User: How does a minibinder hold on to a largely helical surface where greasy side chains lie close to charged ones? My target is a STAS domain-containing protein from a Leptospiraceae bacterium.

Target sequence: MGEDFKLSIEYEKDGTIPVIYLEGEITSEADEDISSAYSSIPSELKKKVVIEFSKTMYINSAGIATLIGLITKASEAQGKIEFSGLNSHFKKVMDIVGLADFVVIHDSLEQALEN

Starting binder: NEELEELKEYAPFLIELFAELQVMMRKEGISSIEFRIGGRTIRIPLEPDPEGMLEKIEREFRKIGLSDEEIEELKKMFRRYVKELQ

Predicted starting complex, target first:
């Protein structure tokens, strides 16, 4: 049961930058929701899609695998996924699992939207 | 050394992640995984056979300095997790 997991999409910067907001626990149960949200984004806006983690409380190994799968699929379609809002622990996890080499990790959503 | 201590801290998480990726690659066509421990980047080619992948993981963990006992515990974890995912 994906209790406490929530996802929303907003189109920030006057509709030019899609932001997928994740709340709660990111586990295997989040996979379909995250994939569907990404697929719903018009292809012309996939040049920069931000995943925002400020309200994410927990990410387990299945959650990381989900993110890897999404980033791989986005890369194959010439899309670009960036991250914002990660705490220091999860920034370290992203480095350990090699994701930091494939996604831009911003300190804040504000920074992500300015670039 | 810093590499060994970092690997000891993250190895249980990495083993679970590798099991997840092994299952995901069979469905999605992913061909390799990377992880970083200390200043070392390690790439593991993915295989359809879980035991073959585990042998590659074991080889890399031993290179960093994990003991045989530590590796055997991680192998038990990997096999258990892969079974639970199937």
């Amino acid at each position: 049961m994906g209790e406490d997991f929530k996802l929303s999409i907003e189109y920030e910067k006057d509709g030019t930058i899609p932001v997928i907001y994740l709340e709660g626990e990111i586990t295997s149960e989040a996979d379909e929701d995250i994939s569907s949200a990404y697929s719903s984004i018009p292809s012309e806006l996939k040049k920069k899609v931000v995943i925002e983690f400020s309200k994410t409380m927990y990410i387990n190994s299945a959650g990381i695998a989900t993110l890897i799968g999404l980033i791989t699929k986005a890369s194959e379609a010439q899309g670009k996924i960036e991250f914002s809002g990660l705490n220091s622990h999860f920034k370290k996890v992203m480095d350990i699992v090699g994701l930091a080499d494939f996604v831009v990790i911003h300190d804040s959503l504000e920074q992500a939207l300015e670039n | 050394n810093e590499e060994l201590e970092e690997l000891k801290e993250y190895a249980p998480f990495l083993i679970e992640l590798f099991a997840e990726l092994q299952v995901m690659m069979r469905k999605e066509g992913i061909s390799s995984i990377e992880f970083r421990i200390g200043g070392r980047t390690i790439r593991i080619p993915l295989e359809p056979d879980p035991e073959g992948m585990l042998e590659k993981i074991e080889r890399e963990f031993r290179k960093i300095g994990l003991s045989d006992e530590e590796i055997e515990e991680l192998k038990k974890m990997f096999r258990r997790y892969v079974k639970e995912l199937q």

Model: It has to cover the nonpolar surface while accommodating the charges around it. Here the binder's first helix lays Tyr10, Phe13, Leu14, Leu17, Leu21 and Met24 across a target patch that includes Ile64, Ala65, Ile68, Val93, Ile96 and Val97. The binder's first strand runs beside target Ile96, near Asp95 and Asp101. The structures and the effects of each mutation are inferred from computation, not measured.

User: Take the starting binder as the baseline. Up, down or flat: how does Y81F, in its third helix, affect binding?

Model: Flat, by prediction. Binder Tyr81 hydrogen-bonds to target Ser61, whereas phenylalanine lacks the hydroxyl and makes no lasting contact. That bond seems to contribute little, perhaps because water can serve the serine equally well. The baseline keeps Tyr81.

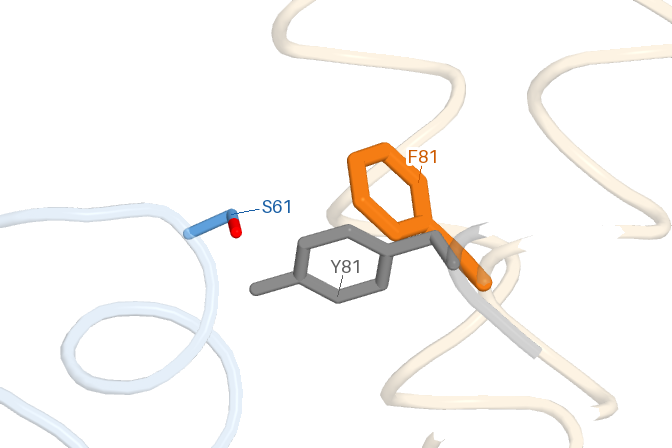
Y81F beside target Ser61, with the old side chain in gray, the new one in orange and the target in blue. These views use one predicted model apiece and draw its polar contacts as dashes; the discussion ignores those that don't recur across predictions.

User: Does R36Q, in the first strand, improve complementarity with the target?

Model: No, predicted binding worsens. Binder Arg36 forms salt bridges with target Asp95 and Asp101, plus a backbone-to-backbone hydrogen bond with Ile96. Neutral glutamine keeps only the backbone bond. Binder Phe35 gains contact with target Ile96, but that apparently cannot replace the charge pairing.

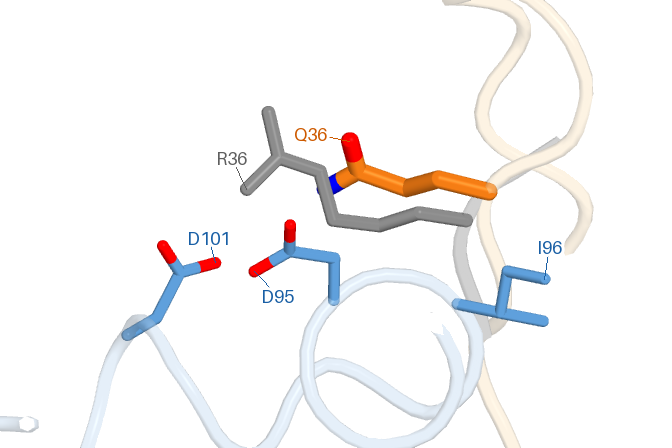
R36Q with target Asp95, Ile96 and Asp101.

User: True or false: R36S would boost the binder's affinity.

Model: False; predicted affinity goes down. Short, uncharged serine loses both salt bridges and the backbone bond, and only grazes target Ile96, Val97, Gly98 and Asp101. Elsewhere, binder Glu6 and Ile33 gain contacts with target Lys92 and Ile68 respectively, while binder Glu20 and Met24 leave target Ala65. As with glutamine, the missing charge is a likely cause.

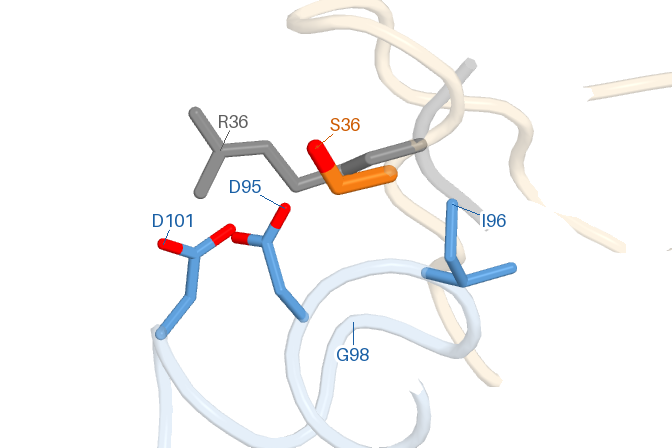
R36S with target Asp95, Ile96, Gly98 and Asp101.

User: Any binding benefit from K27R, in the first helix?

Model: Yes, a predicted benefit. Both side chains are positive, and neither is in steady contact with the target, so the contacts do not explain the gain. This candidate becomes the baseline.

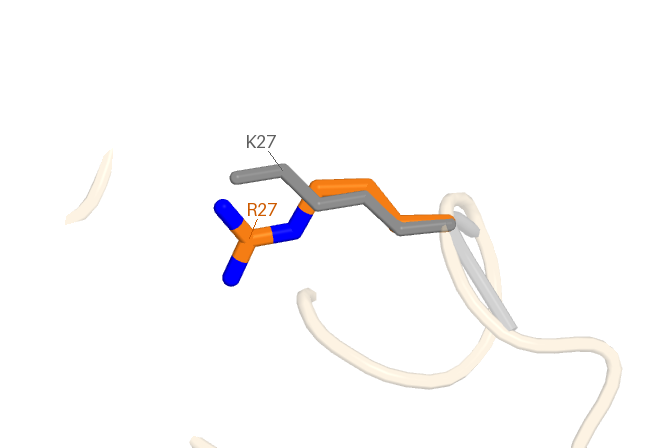
K27R, with no target residue close enough to be drawn.

User: Does F13W, in the same helix, make the binder stick better?

Model: No, it makes predicted binding far worse. Binder Phe13 nestles against target Asn60, Ser61, Ile64 and Val93. Tryptophan keeps the last three and reaches Val97, but gives up Asn60. Binder Leu17 gains contact with target Ser61, while binder Glu6 slips off target Ile96 and binder Arg36 fits less closely against target Asp95. The larger double ring probably suits this space poorly and displaces other contacts.

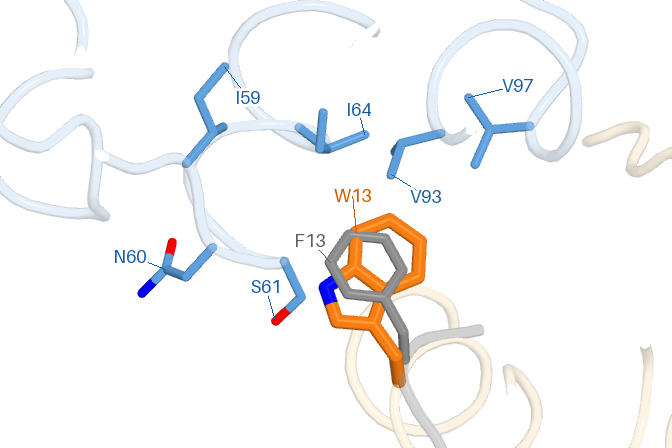
F13W with target Asn60, Ser61, Ile64, Val93 and Val97.

User: One helical turn along, is binding up, down or flat with L17Y?

Model: Down, in the prediction. Binder Leu17 rests on target Ile64, Ala65 and Val97, and tyrosine trades Ala65 for Ile68. A flat ring with a polar tip may match this nonpolar surface less well than a compact, branched leucine.

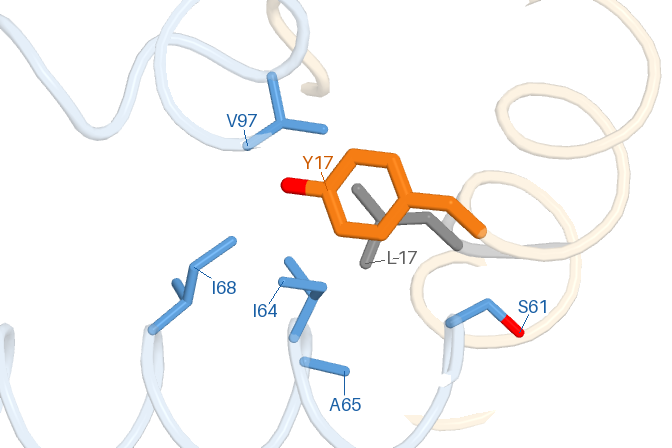
L17Y with target Ile64, Ala65, Ile68 and Val97.

User: Is R36E a better match for the target?

Model: No, modelled binding worsens sharply. The backbone bond to target Ile96 survives, but both salt bridges vanish and the new carboxylate sits near target Asp101. Binder Glu28 also loses its salt bridge to target Lys73, binder Tyr81 loses its bond to target Ser61, and binder Glu34 is no longer close to Asp101. Turning attraction into repulsion plausibly explains why this costs more than either neutral replacement.

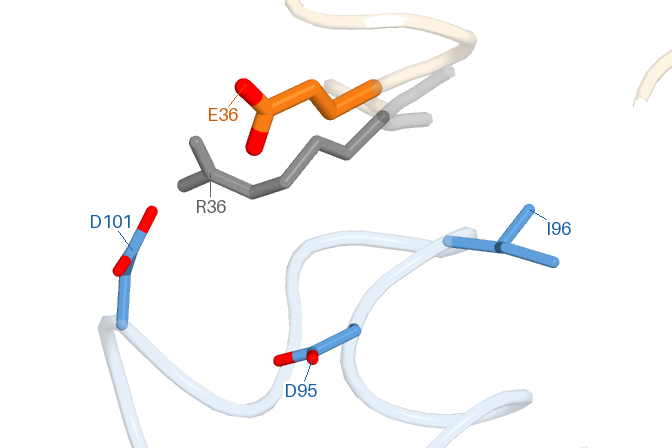
R36E with target Asp95, Ile96 and Asp101.

User: True or false: E34N, on the same strand, would raise affinity.

Model: True, predicted affinity goes up. Binder Glu34 holds a negative charge close to target Asp101. Asparagine is neutral and only brushes target Ile96, Val97, Gly98 and Phe102, while binder Thr41, on the second strand, gains a hydrogen bond to Asp101. Relief from repulsion is the likely reason, possibly helped by that bond. The baseline now carries K27R and E34N.

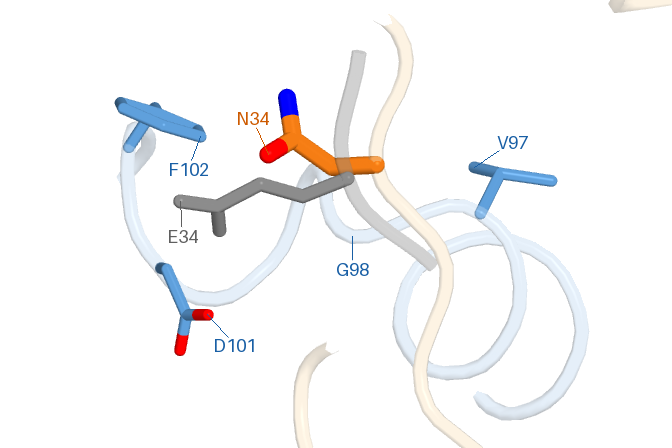
E34N with target Val97, Gly98, Asp101 and Phe102.

User: Is there anything to gain next door from I33L?

Model: Nothing. It is a predicted liability. Neither isoleucine nor leucine touches the target consistently, yet the bond from binder Thr41 to target Asp101 disappears. Isoleucine branches at its beta carbon and tends to favor strands, so it may support the local structure better, though the contacts cannot establish that.

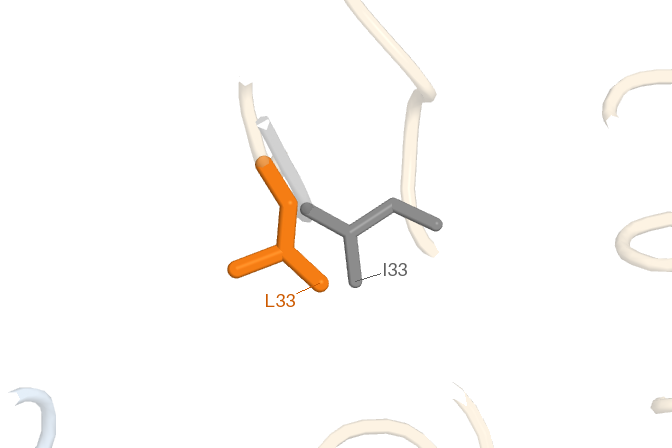
I33L, which has no target residue near enough to show.

User: Back in the first helix, does L17H tighten the binder's hold?

Model: No, the computed hold is much weaker. In this baseline, binder Leu17 meets target Ile64, Ala65, Ile68 and Val97. Histidine merely skims Ala65 and Ile68, and the binder adopts a different pose. Its polar ring is probably costly to bury among these hydrocarbon side chains.

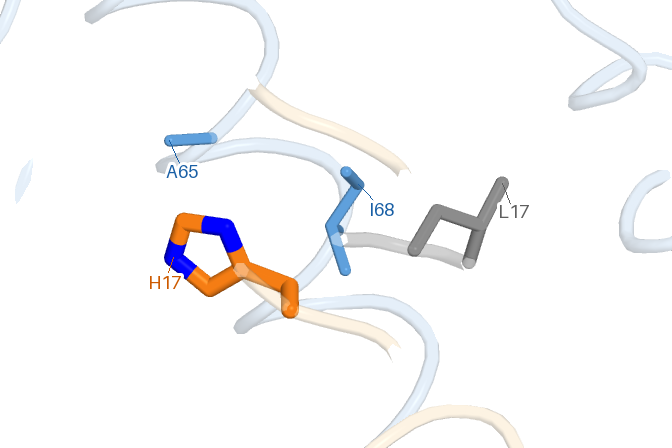
L17H with target Ala65 and Ile68, with the old binder laid onto the new pose.

User: Up, down or flat for F35R, in the first strand?

Model: Far down, as modelled. Binder Phe35 only lightly touches target Ile96, Val97 and Gly98, whereas arginine lies against Phe102 and the pose shifts. Binder Glu6 moves its packing from target Ile96 to Lys92, and binder Glu20 and Met24 leave target Ala65, with Met24 meeting Gly69 instead. A new salt bridge from binder Arg40 to target Asp95 does not rescue the candidate. The phenyl ring may be supporting the binder's own shape.

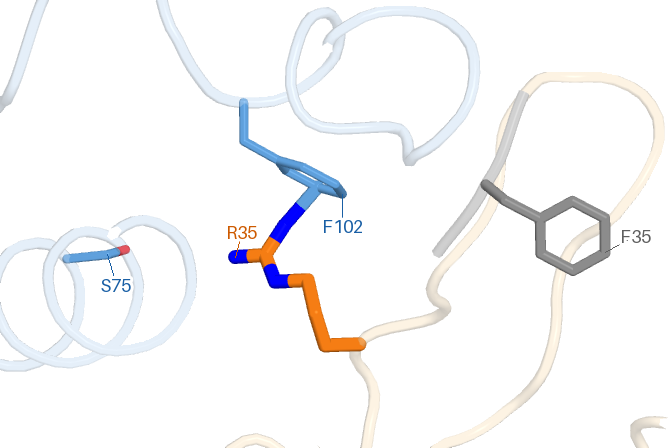
F35R with target Ser75 and Phe102, with the old binder superimposed on the new pose.

User: Does F35N complement the target any better than the baseline?

Model: No, predicted binding is far worse. Asparagine replaces the ring's light contacts with a hydrogen bond to the backbone of target Ile96. Binder Glu20 gains contact with target Ser61, but binder Thr41 loses its bond to target Asp101. With both a charged and a neutral polar replacement faring badly, the position seems to need hydrophobic bulk, even though it makes little direct contact.

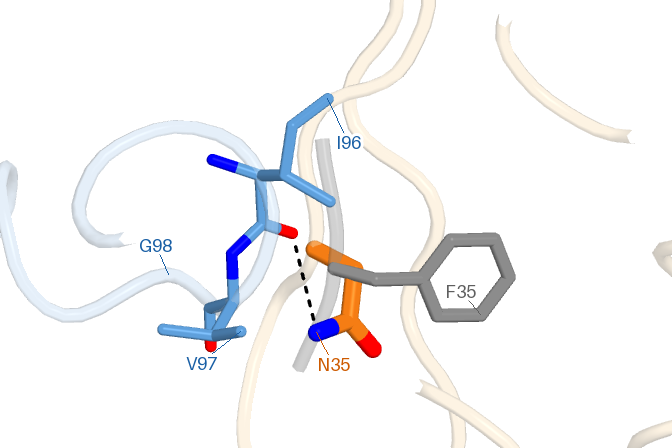
F35N with target Ile96, Val97 and Gly98.

User: True or false: L17Y would boost affinity now that the baseline includes E34N.

Model: False; expected affinity falls again. Tyrosine keeps leucine's contacts with target Ile64, Ile68 and Val97 but misses Ala65. Binder Glu20 also moves from target Ala65 to Ser61, and binder Phe13 loses target Val97. Both tyrosine candidates and the histidine one weaken this position's contact with Ala65, which suggests leucine's shape matters alongside its greasiness.

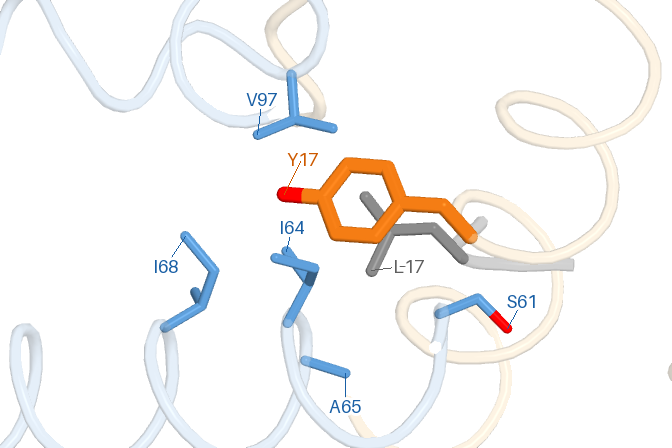
L17Y in the E34N background, with target Ser61, Ile64, Ala65, Ile68 and Val97.

User: Any benefit from F13W on this baseline?

Model: None. It is a large predicted liability here too. Phenylalanine already reaches target Val97, so tryptophan adds no partner and still loses Asn60. Binder Glu6 again leaves target Ile96, Arg36 loosens against target Asp95, and Thr41 loses its bond to target Asp101. The repeated pattern suggests the ring is too big.

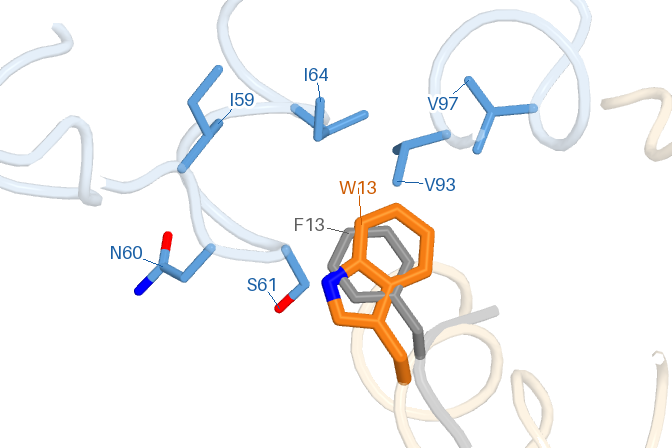
F13W in the E34N background, with target Asn60, Ser61, Ile64, Val93 and Val97.

User: Does N34S make the binder stick better?

Model: No, predicted binding stays roughly where it was. Serine just brushes target Val97 and Gly98, dropping asparagine's faint contacts with Ile96 and Phe102. Two neutral residues performing alike supports the idea that the earlier gain comes from removing the negative charge. Asn34 stays in the baseline.

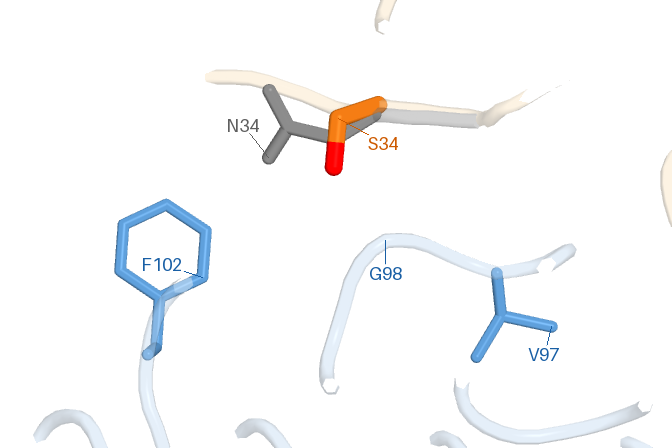
N34S with target Val97, Gly98 and Phe102.

User: Which way does binding go with E28S, in the loop after the first helix: up, down or flat?

Model: Up, by prediction. Binder Glu28 pairs with target Lys73 in the starting design, but in this baseline it only grazes Gly69, Thr72 and Lys73. Serine makes no steady contact, so no new interaction explains the gain. A small side chain may simply let the loop settle more easily. E28S joins K27R and E34N in the baseline.

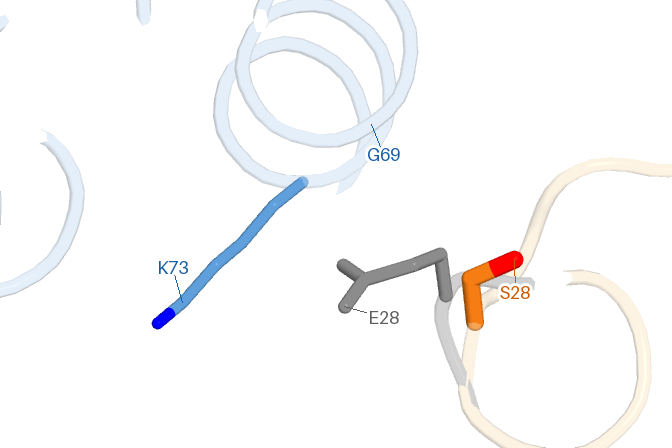
E28S with target Gly69 and Lys73.

User: Does S28F improve the fit at the interface?

Model: No, computed binding worsens. Unlike serine, phenylalanine reaches target Gly69, but nearby binder Ile30 loses its contact with target Ile68. Bulk here seems to come at the expense of a better hydrophobic contact, consistent with serine also outdoing the longer glutamate.

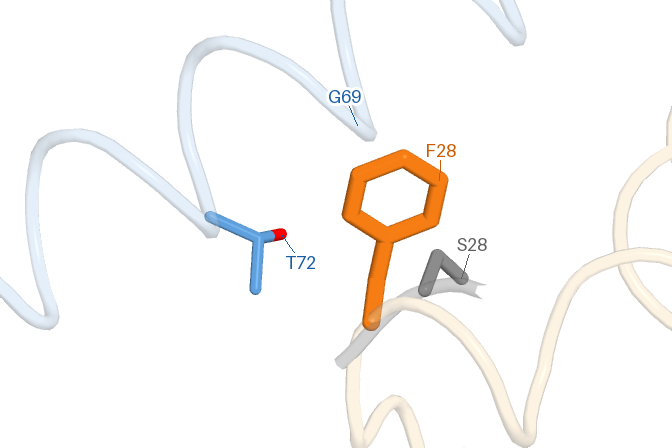
S28F with target Gly69 and Thr72.

User: True or false: R36K would increase affinity.

Model: False; predicted affinity stays about level. Like arginine, lysine lies against target Asp95, forms salt bridges with Asp95 and Asp101, and keeps the backbone bond to Ile96. Set beside glutamine, serine and glutamate, it suggests that a positive charge on a long side chain is what counts. The baseline retains Arg36.

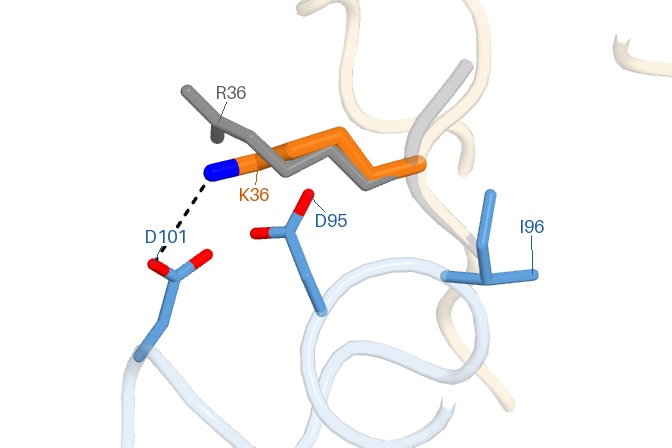
R36K with target Asp95, Ile96 and Asp101.

User: Which design is best overall, and what does this target want from a binder?

Model: The best carries K27R, E34N and E28S. It is predicted to bind far better than the starting design, with a confidently modelled interface.

Final binder: NEELEELKEYAPFLIELFAELQVMMRRSGISSINFRIGGRTIRIPLEPDPEGMLEKIEREFRKIGLSDEEIEELKKMFRRYVKELQ

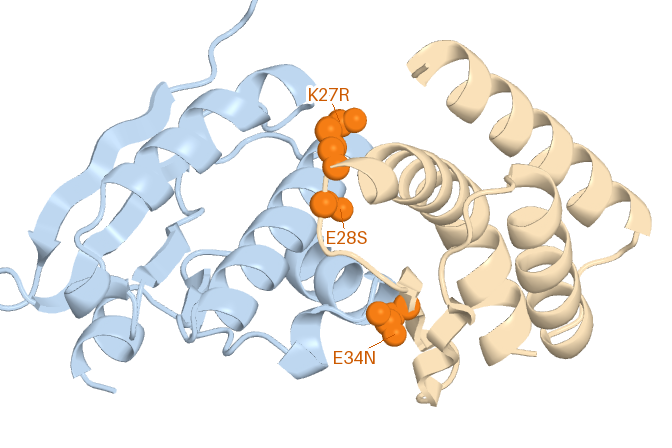
The whole final complex, with the target in pale blue, the binder in pale orange and the side chains that differ from the start as orange spheres.

The predictions favor a closely fitted hydrophobic face on the binder's first helix. Phe13 sits over target Ile64, Val93 and Val97, and Leu17 over target Ile64, Ala65, Ile68 and Val97. Binder Tyr10, Leu14, Leu21, Met24 and the loop's Ile30 extend that face. Around it, binder Glu6 pairs with target Lys92, Glu16 bonds to target Ser61 and Thr41 to target Asp101, although none of these supporting positions is tested by mutation.

On the binder's first strand, they favor arginine or lysine at 36 to meet target Asp95 and Asp101, and a neutral residue such as asparagine or serine at 34. They also prefer Ile33, Phe35, Arg27 and a small serine at 28, for reasons that direct contacts leave uncertain, while the hydroxyl of Tyr81 appears dispensable.

The things to avoid in the binder, according to the predictions, are a larger ring at 13, polar rings at 17, polar replacements at 35, bulk at 28, loss of the positive charge at 36, and negative charge close to target Asp101.